Substitutions in a nanobody against a stress-response A/B barrel protein

Our starting design was a 120-residue nanobody, modelled with its CDR2 against a helical stretch of the target and its CDR3 reaching in toward the strands. The target was a stress-response A/B barrel domain-containing protein from Bacteroidota.

The target sequence: MKMEKTRNFSHSVLFWLKEPEDVVIRQKFESEAKKLIASSQYAHFSHFGTPAGTDRAVVDNSYTYSMIVTFESVDDHDKYQVEPAHVHFIEQCKELWSKVTIYDVLSL

The starting nanobody: QVQLVESGGGMVQPGGSLRLSCAASGFISGSDFLSWVRRAPGKGPEWVSVILLRSGAASYADSVEGRFTISRDNAKNTLYLQMNSLKPEDTALYYCARTEDLYYSDLDYWGQGTQVTVSS

Folding the sequences together gives this model.
């Protein structure tokens, strides 16, 4: 029996780097973010990138990076937050950003 | 404001066990993360274990996985670290720490530490 009532969870993070034009810092961030995505046991789907630059008034292009990660459940998101890959990412990168905004969403 | 007090350290032979406690006072939210961090002589801080209070989800540094277990007693507002199969490399001052936001803060609150010494 498949539990189709389980609500999937999406975790969308927007990062503003302190020095968004610094190539070395950008390379470090990208490397660590890709490492996290590749090594996480709980991430189901992921999308990591930069602003697309679409230029309608409602589009916010001010962030440096966007990382979207989905999980099959709230429990998997909780496990992701504490897993060693995530701890490592935070330890390596938290001094690189000045602002982070997070949108956590449950599927309908 | 939050205060953390560690206890349970001591001297033990290699292969022995200890259980550390971290008593928290003040407000601790279920959304908080509590961690064990250690500082060996002459070294910087090393993360040991973390737990998310809401769900009990926890993880460990590779050097202690399989030997150490983090747990909590929410009724007593207490965090534990069960340390088994101790090695001389585990000798350190062990701190309990708390953060409410992984992305911005260093650990917000620290205890005074409790010393663990493993030697024959």
């Amino acid at each position: 029996m498949k539990m189709e009532k389980t609500r999937n969870f999406s975790h969308s993070v927007l990062f503003w780097l302190k020095e968004p034009e610094d190539v070395v810092i950008r390379q470090k961030f990208e490397s660590e973010a890709k490492k996290l995505i590749a090594s996480s046991q709980y991430a189901h789907f992921s999308h990591f990138g930069t602003p697309a630059g679409t230029d309608r008034a409602v589009v916010d292009n001010s962030y440096t990076y966007s990382m979207i990660v989905t999980f099959e459940s709230v429990d998997d998101h909780d496990k992701y937050q504490v897993e060693p890959a995530h701890v490592h990412f935070i330890e390596q990168c938290k001094e690189l950003w000045s602002k982070v905004t997070i949108y956590d969403v449950l599927s309908l | 404001q939050v205060q953390l007090v560690e206890s349970g350290g001591g001297m033990v032979q290699p292969g022995g066990s200890l259980r550390l406690s971290c008593a928290a006072s003040g407000f601790i939210s279920g959304s908080d993360f509590l961690s064990w961090v250690r500082r060996a002589p002459g070294k910087g801080p090393e993360w040991v274990s973390v737990i998310l209070l809401r769900s009990g989800a926890a993880s460990y540094a590779d050097s202690v996985e399989g030997r150490f277990t983090i747990s909590r007693d929410n009724a007593k507002n207490t965090l534990y670290l069960q340390m088994n199969s101790l090695k001389p490399e585990d000798t350190a001052l062990y701190y309990c720490a708390r953060t409410e936001d992984l992305y911005y803060s260093d650990l917000d609150y620290w205890g005074q530490g409790t010393q663990v010494t493993v030697s024959s």

Numbering runs sequentially along each chain, with no antibody scheme. All structures and effects on binding were computed, and none was measured.

In CDR2, Leu52, Arg54, Ser55 and Ala57 gathered around the target's Asp78. The binder's Phe33, Val50 and Ser59 met target Val82, and framework Trp47 rested on target Val87. From CDR3, Tyr103 lay among the target's Phe15, Ile90, Trp97, Val100 and Ile102, hydrogen bonding to its His11 and His86. Each trial was built on, and compared with, the best design so far, which I will call the reference.

Introduced together in the first trial, Leu52 to Ile and Tyr103 to Trp were a large setback for predicted binding. The variant could not be placed reliably on the target, leaving no new contacts to inspect. Tryptophan may have been too bulky for the tyrosine's site, but the two substitutions were not separated.

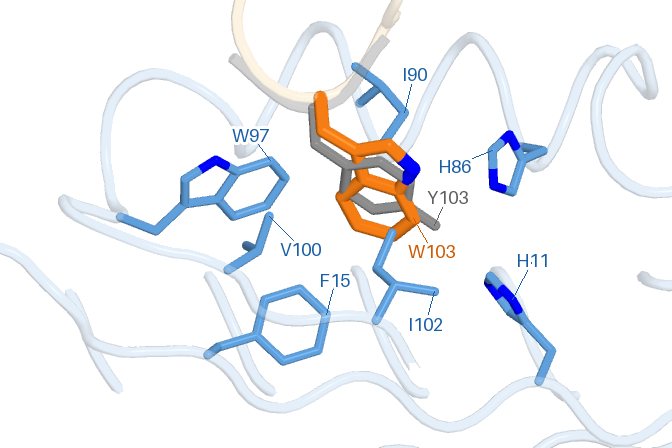
Tyr103 to Trp, with the old side chain gray, the new one orange, and target residues including His11, Phe15, His86 and Trp97 blue. The close-ups each come from a single predicted structure, whose polar contacts are dashed; only those that persist from model to model count as bonds in the text.

Think of the next pair, Tyr104 to Thr and Ser105 to Asp, as a predicted upgrade to binding. Tyr104 had leaned on target Lys99 and hydrogen bonded to the backbone of target Val100, whereas threonine only grazed target Lys94. Position 105 brushed that lysine before and after, and binder Leu102 gained contact with target Gln81. A negative charge near the lysine may have helped, though neither substitution can claim the gain alone. Both entered the reference.

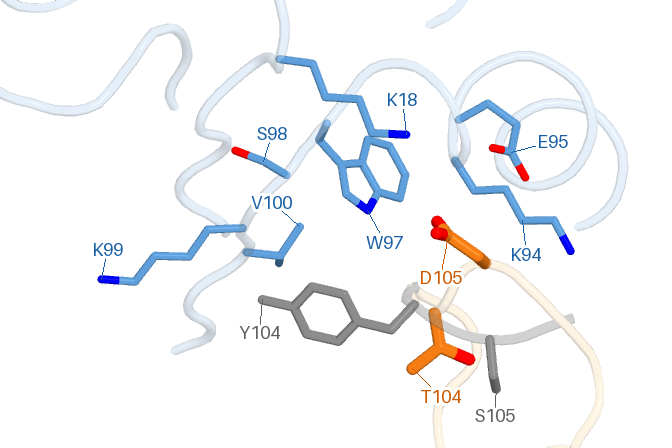
Tyr104 to Thr and Ser105 to Asp near target Lys94, Glu95, Lys99 and Val100.

Between that reference and a variant with Leu34 to Met and Thr104 to Leu, neither was the better predicted binder. Position 34, in CDR1, had no lasting contact with the target in either form, and Leu104 skimmed target Lys94 just as threonine had. The reference stayed.

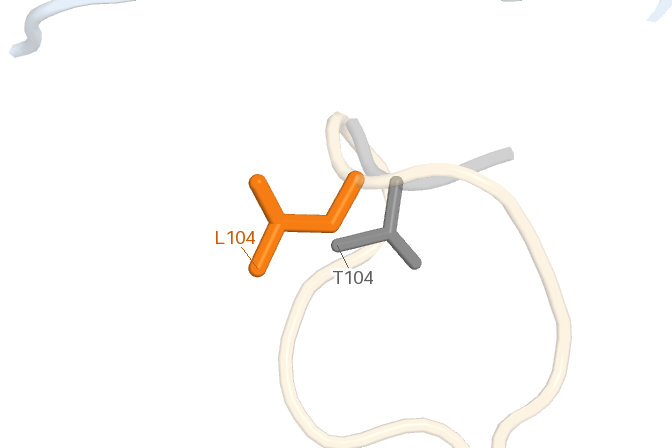
Thr104 to Leu, with no target residue near enough to show.

Then came Ser55 to His, in CDR2, and the modelled hold on the target was looser. Serine had hydrogen bonded to target Asp78. Histidine bonded to target Asp75 instead, while lying against Asp78 and Lys79, and binder Ala57 lost its contact with Asp78. The larger ring probably disturbed a close fit, and it was dropped.

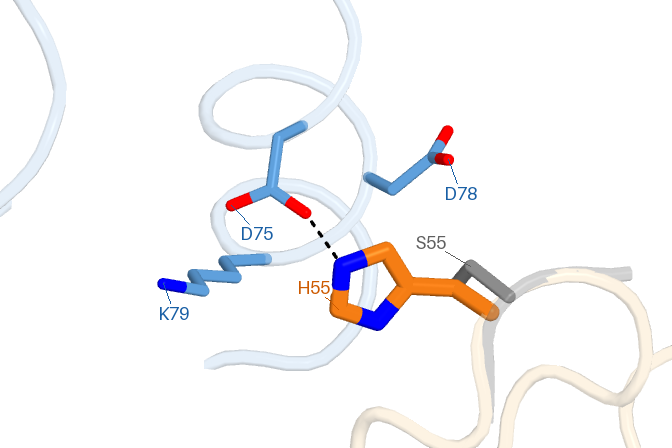
Ser55 to His beside target Asp75, Asp78 and Lys79.

With Ala58 to Asn and Thr99 to His, the complex was predicted to bind more tightly than the reference. The contacts did not explain this: binder position 58 still only brushed target Val82, and binder position 99 had no steady partner on the target before or after. Both substitutions were carried forward.

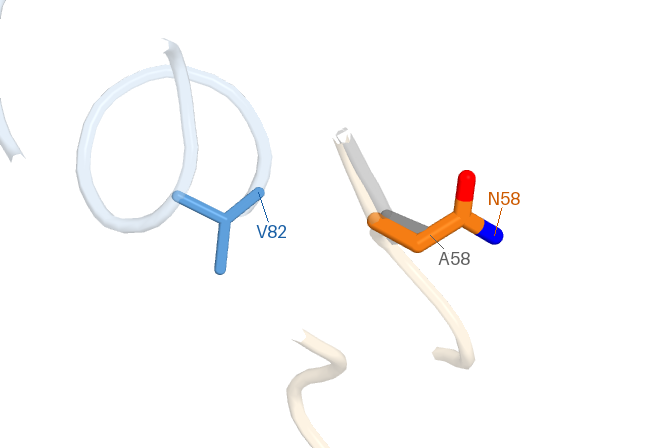
Ala58 to Asn beside target Val82.

Introduced into this new reference, Ser55 to Tyr was a major setback for computed binding. The hydrogen bond and packing with target Asp78 gave way to glancing contact with Val74, Asp75 and Asp78. Like the histidine result, this suggested that a short side chain was needed to present a donor to that carboxylate.

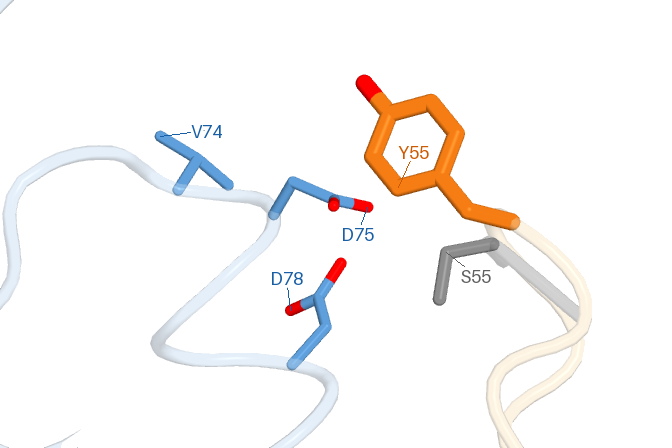
Ser55 to Tyr beside target Val74, Asp75 and Asp78.

Ser31 to Asn with Asn58 to Pro amounted to a steep downgrade in predicted binding. Position 31 stayed off the interface and position 58 still grazed target Val82. Nearby, however, binder Ser55 lost its hydrogen bond to target Asp78, and binder Ala57 came away from Asp78 and Lys79. New packing by binder Ser59 and Leu102 did not compensate. Proline restricts the backbone and may have distorted CDR2, though Asn31 could have contributed.

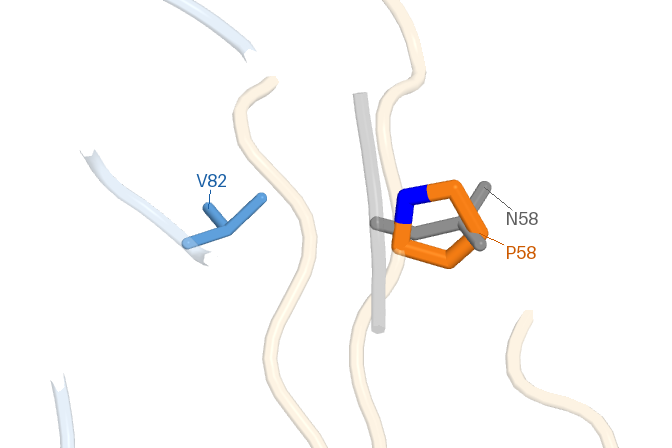
Asn58 to Pro beside target Val82.

Of the reference and a Leu102 to His variant, the better predicted binder was the reference. Leucine had rested on target Gln81, and histidine reached His86 and Ile90 as well. Touching more of the target was not enough, perhaps because a polar ring was partly buried without gaining a hydrogen bond.

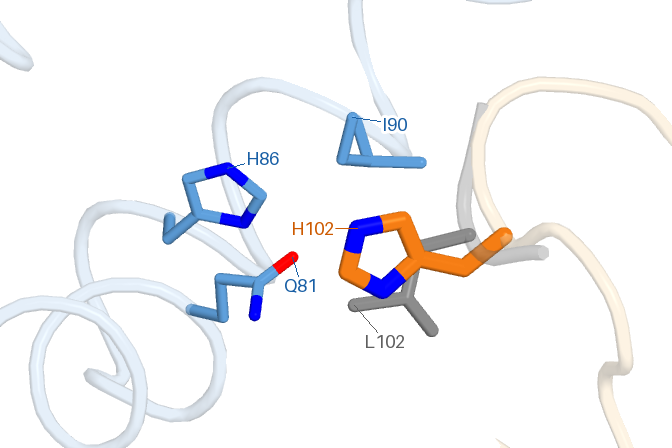
Leu102 to His among target Gln81, His86 and Ile90.

The next trial combined Leu52 to Ile with Ser59 to Glu, and the computed hold was far looser. Ile52 kept contact with target Asp78 and added Val82. Glu59 lay against target Val82 and Pro84 but lacked serine's hydrogen bond to the Val82 backbone, and binder Trp47 lost target Pro84 and Val87. A long, charged side chain plausibly suited this nonpolar patch poorly, although Ile52 had now appeared in two losing pairs.

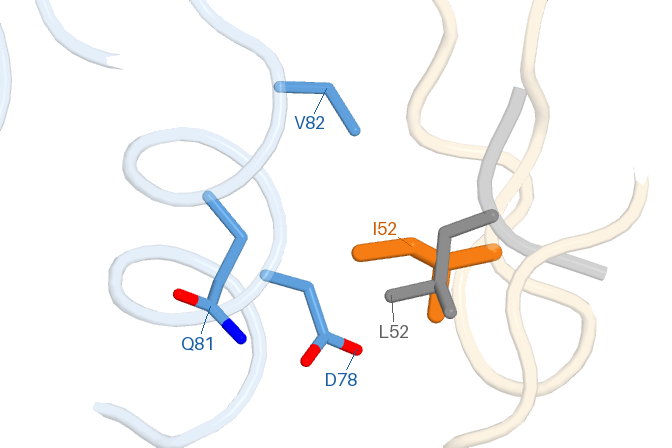
Leu52 to Ile near target Asp78, Gln81 and Val82.

The complex carrying Leu107 to Gly was predicted to bind more tightly than the reference. Neither residue made steady contact with the target, but binder Tyr103 gained packing against target Val13. Glycine may have let CDR3 settle so that the tyrosine sat deeper. This variant became the reference.

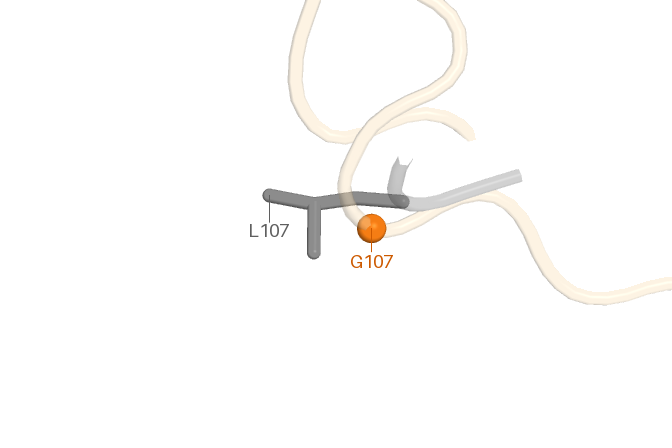
Leu107 to Gly, with no target residue within drawing range.

Made together, Arg54 to Ala and Tyr103 to Ile were a severe setback for predicted binding. Alanine gave up the salt bridge to target Asp78. Isoleucine, shorter and branched, lost the tyrosine's hydrogen bonds and kept only its packing against target Trp97. With both ends of the interface altered, the cost could not be apportioned.

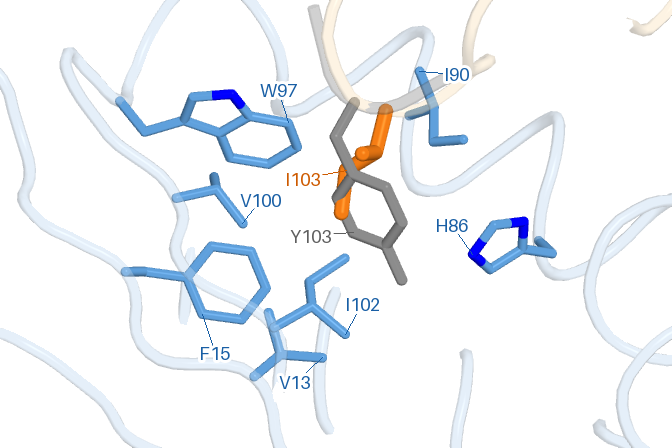
Tyr103 to Ile amid target residues including Val13, Phe15, His86 and Trp97.

Think of Tyr103 to Phe, made alone, as a large downgrade to modelled binding. The ring kept most of its hydrophobic neighbours, though not target Val13, and the backbone hydrogen bond to target Trp97 survived. The bonds to target His11 and His86 disappeared. Since only a hydroxyl had been removed, this was the clearest evidence that the site favored a polar tip on the ring.

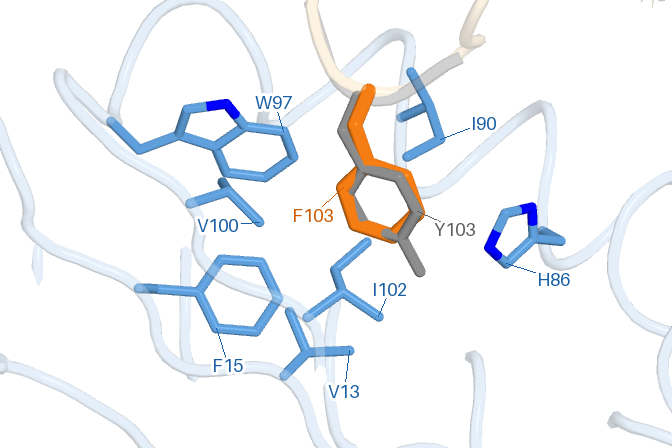
Tyr103 to Phe amid target residues including Phe15, His86, Ile90 and Trp97.

Set against a variant with Phe33 to Arg and Arg54 to His, the reference was by far the better predicted binder. Arg33 traded aromatic packing on target Gln81 and Val82 for a hydrogen bond to Gln81. His54 touched and hydrogen bonded to target Asp78, replacing the salt bridge. The new bonds apparently could not repay the lost packing and charge pairing.

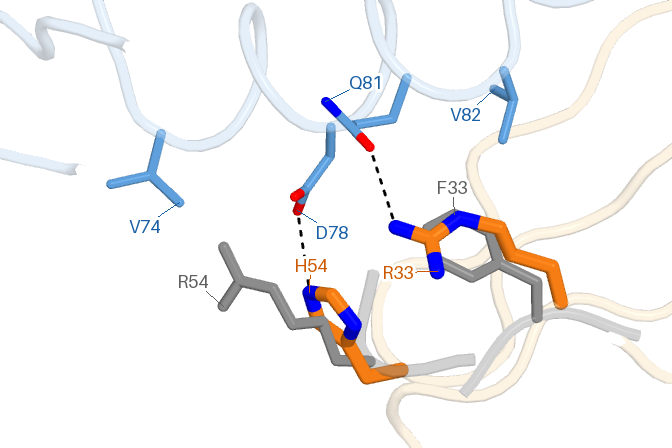
Phe33 to Arg and Arg54 to His near target Asp78, Gln81 and Val82.

Next, Ser31 to Asn was paired with Thr104 to Leu, and the expected hold was looser. Neither position changed its own contacts. Elsewhere, binder Tyr103 lost target Val13, and the salt bridge that binder Asp105 had by now formed with target Lys94 passed to binder Asp106. CDR3 seemed to have shifted, but the contacts did not reveal which substitution was responsible.

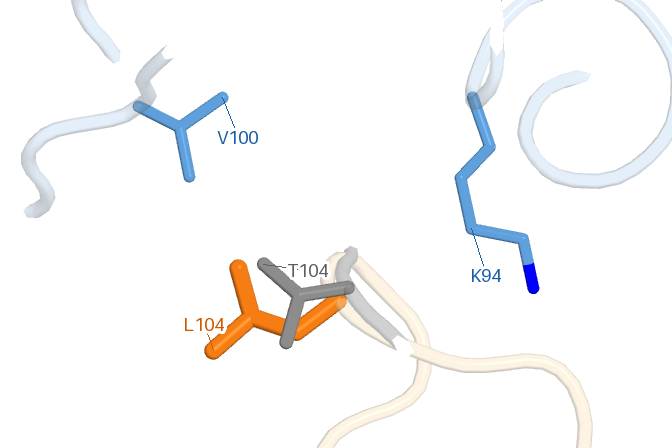
Thr104 to Leu near target Lys94 and Val100.

With Phe33 to Asp and Ser59 to Gly, the complex was predicted to bind much less tightly than the reference. Asp33 no longer engaged target Gln81 or Val82, and Gly59 lost both the hydrogen bond to the Val82 backbone and the contact with target Pro84. Both substitutions stripped contacts from the same patch, which probably explained the loss.

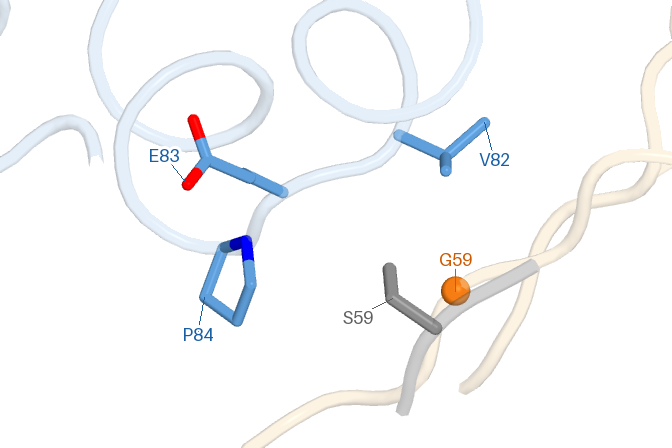
Ser59 to Gly beside target Val82, Glu83 and Pro84.

Introducing Val50 to Glu and Thr104 to Tyr set predicted binding back. Tyr104 recovered its original contacts with target Lys99 and Val100, but its neighbour Tyr103 lost the hydrogen bond to target His11 and its packing on Val13 and His86. Glu50 merely skimmed target Val82, where valine had sat against it. Either the charge at a nonpolar spot or the disturbed Tyr103 could have been the cause.

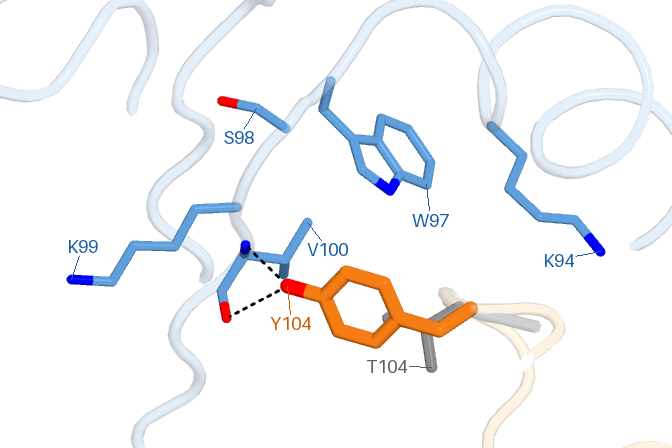
Thr104 to Tyr near target Lys94, Trp97, Lys99 and Val100.

Val50 to Phe, on its own, was a sharp downgrade to computed binding. The ring kept target Val82 and reached Val87, but binder Ser59 slipped off target Pro84 and binder Tyr103 off target Val100. I would infer that the extra bulk pushed other parts of the interface out of place.

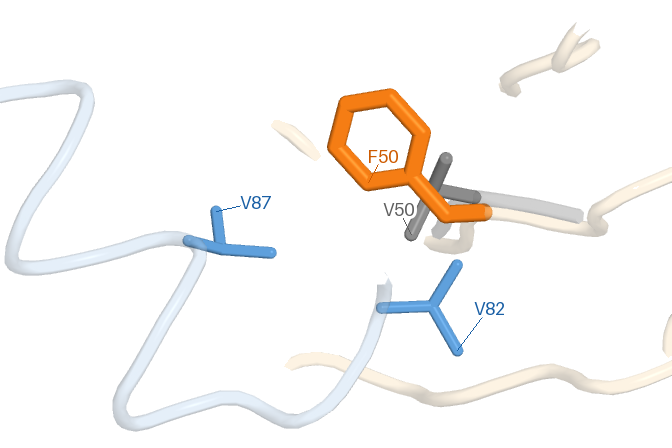
Val50 to Phe beside target Val82 and Val87.

Between the reference and Leu34 to Met alone, the predictions favored neither as a binder. Methionine, like leucine, made no steady contact with the target, and it was not kept.

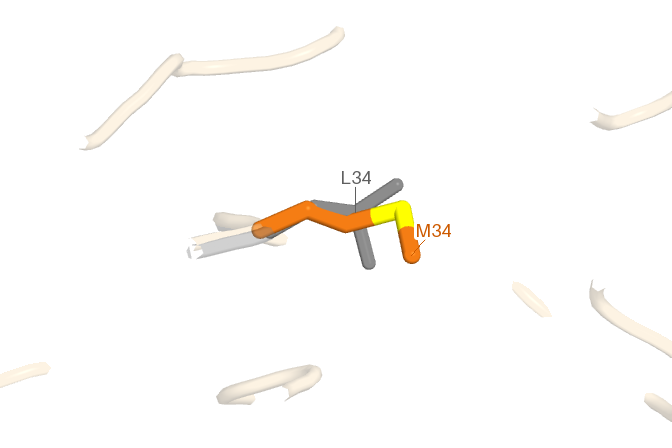
Leu34 to Met, with no target residue close enough to appear.

The best design overall therefore carried Ala58 to Asn, Thr99 to His, Tyr104 to Thr, Ser105 to Asp and Leu107 to Gly. It was predicted to bind far better than the starting nanobody, with a confidently modelled interface.

The final sequence: QVQLVESGGGMVQPGGSLRLSCAASGFISGSDFLSWVRRAPGKGPEWVSVILLRSGANSYADSVEGRFTISRDNAKNTLYLQMNSLKPEDTALYYCARHEDLYTDDGDYWGQGTQVTVSS

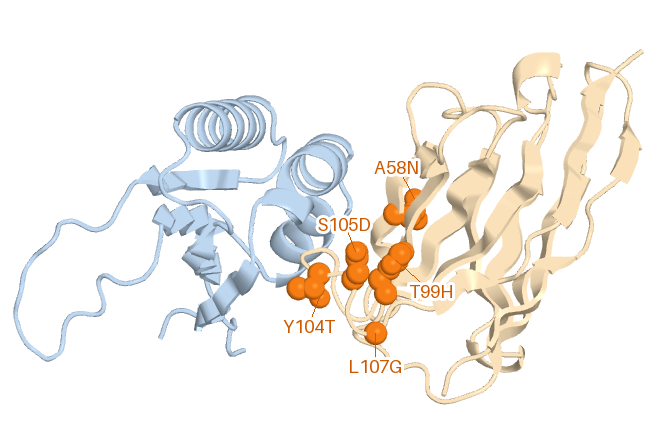
The whole final complex, with the target pale blue, the binder pale orange, and side chains that differ from the start as orange spheres.

So what did this target want from a binder? The predictions favored tyrosine at binder position 103, with its ring among hydrophobic residues and its hydroxyl available to target His11 and His86. Around target Asp78, they favored a small hydrogen bond donor at 55 and, on evidence from paired substitutions, arginine at 54 and leucine at 52. Over target Val82, Pro84 and Val87, they favored compact, nonpolar Val50 alongside Trp47, and, again judging from pairs, aromatic Phe33 and a serine at 59 to bond to the target backbone.

They disfavored bulky rings at 50 and 55, histidine at 102, and pairs that brought proline to 58 or a charge to 33, 50 or 59. The predicted gains all came from leaving the main contact residues in place and changing those around them: Thr104 with Asp105 near target Lys94, Asn58 with His99, and glycine at 107.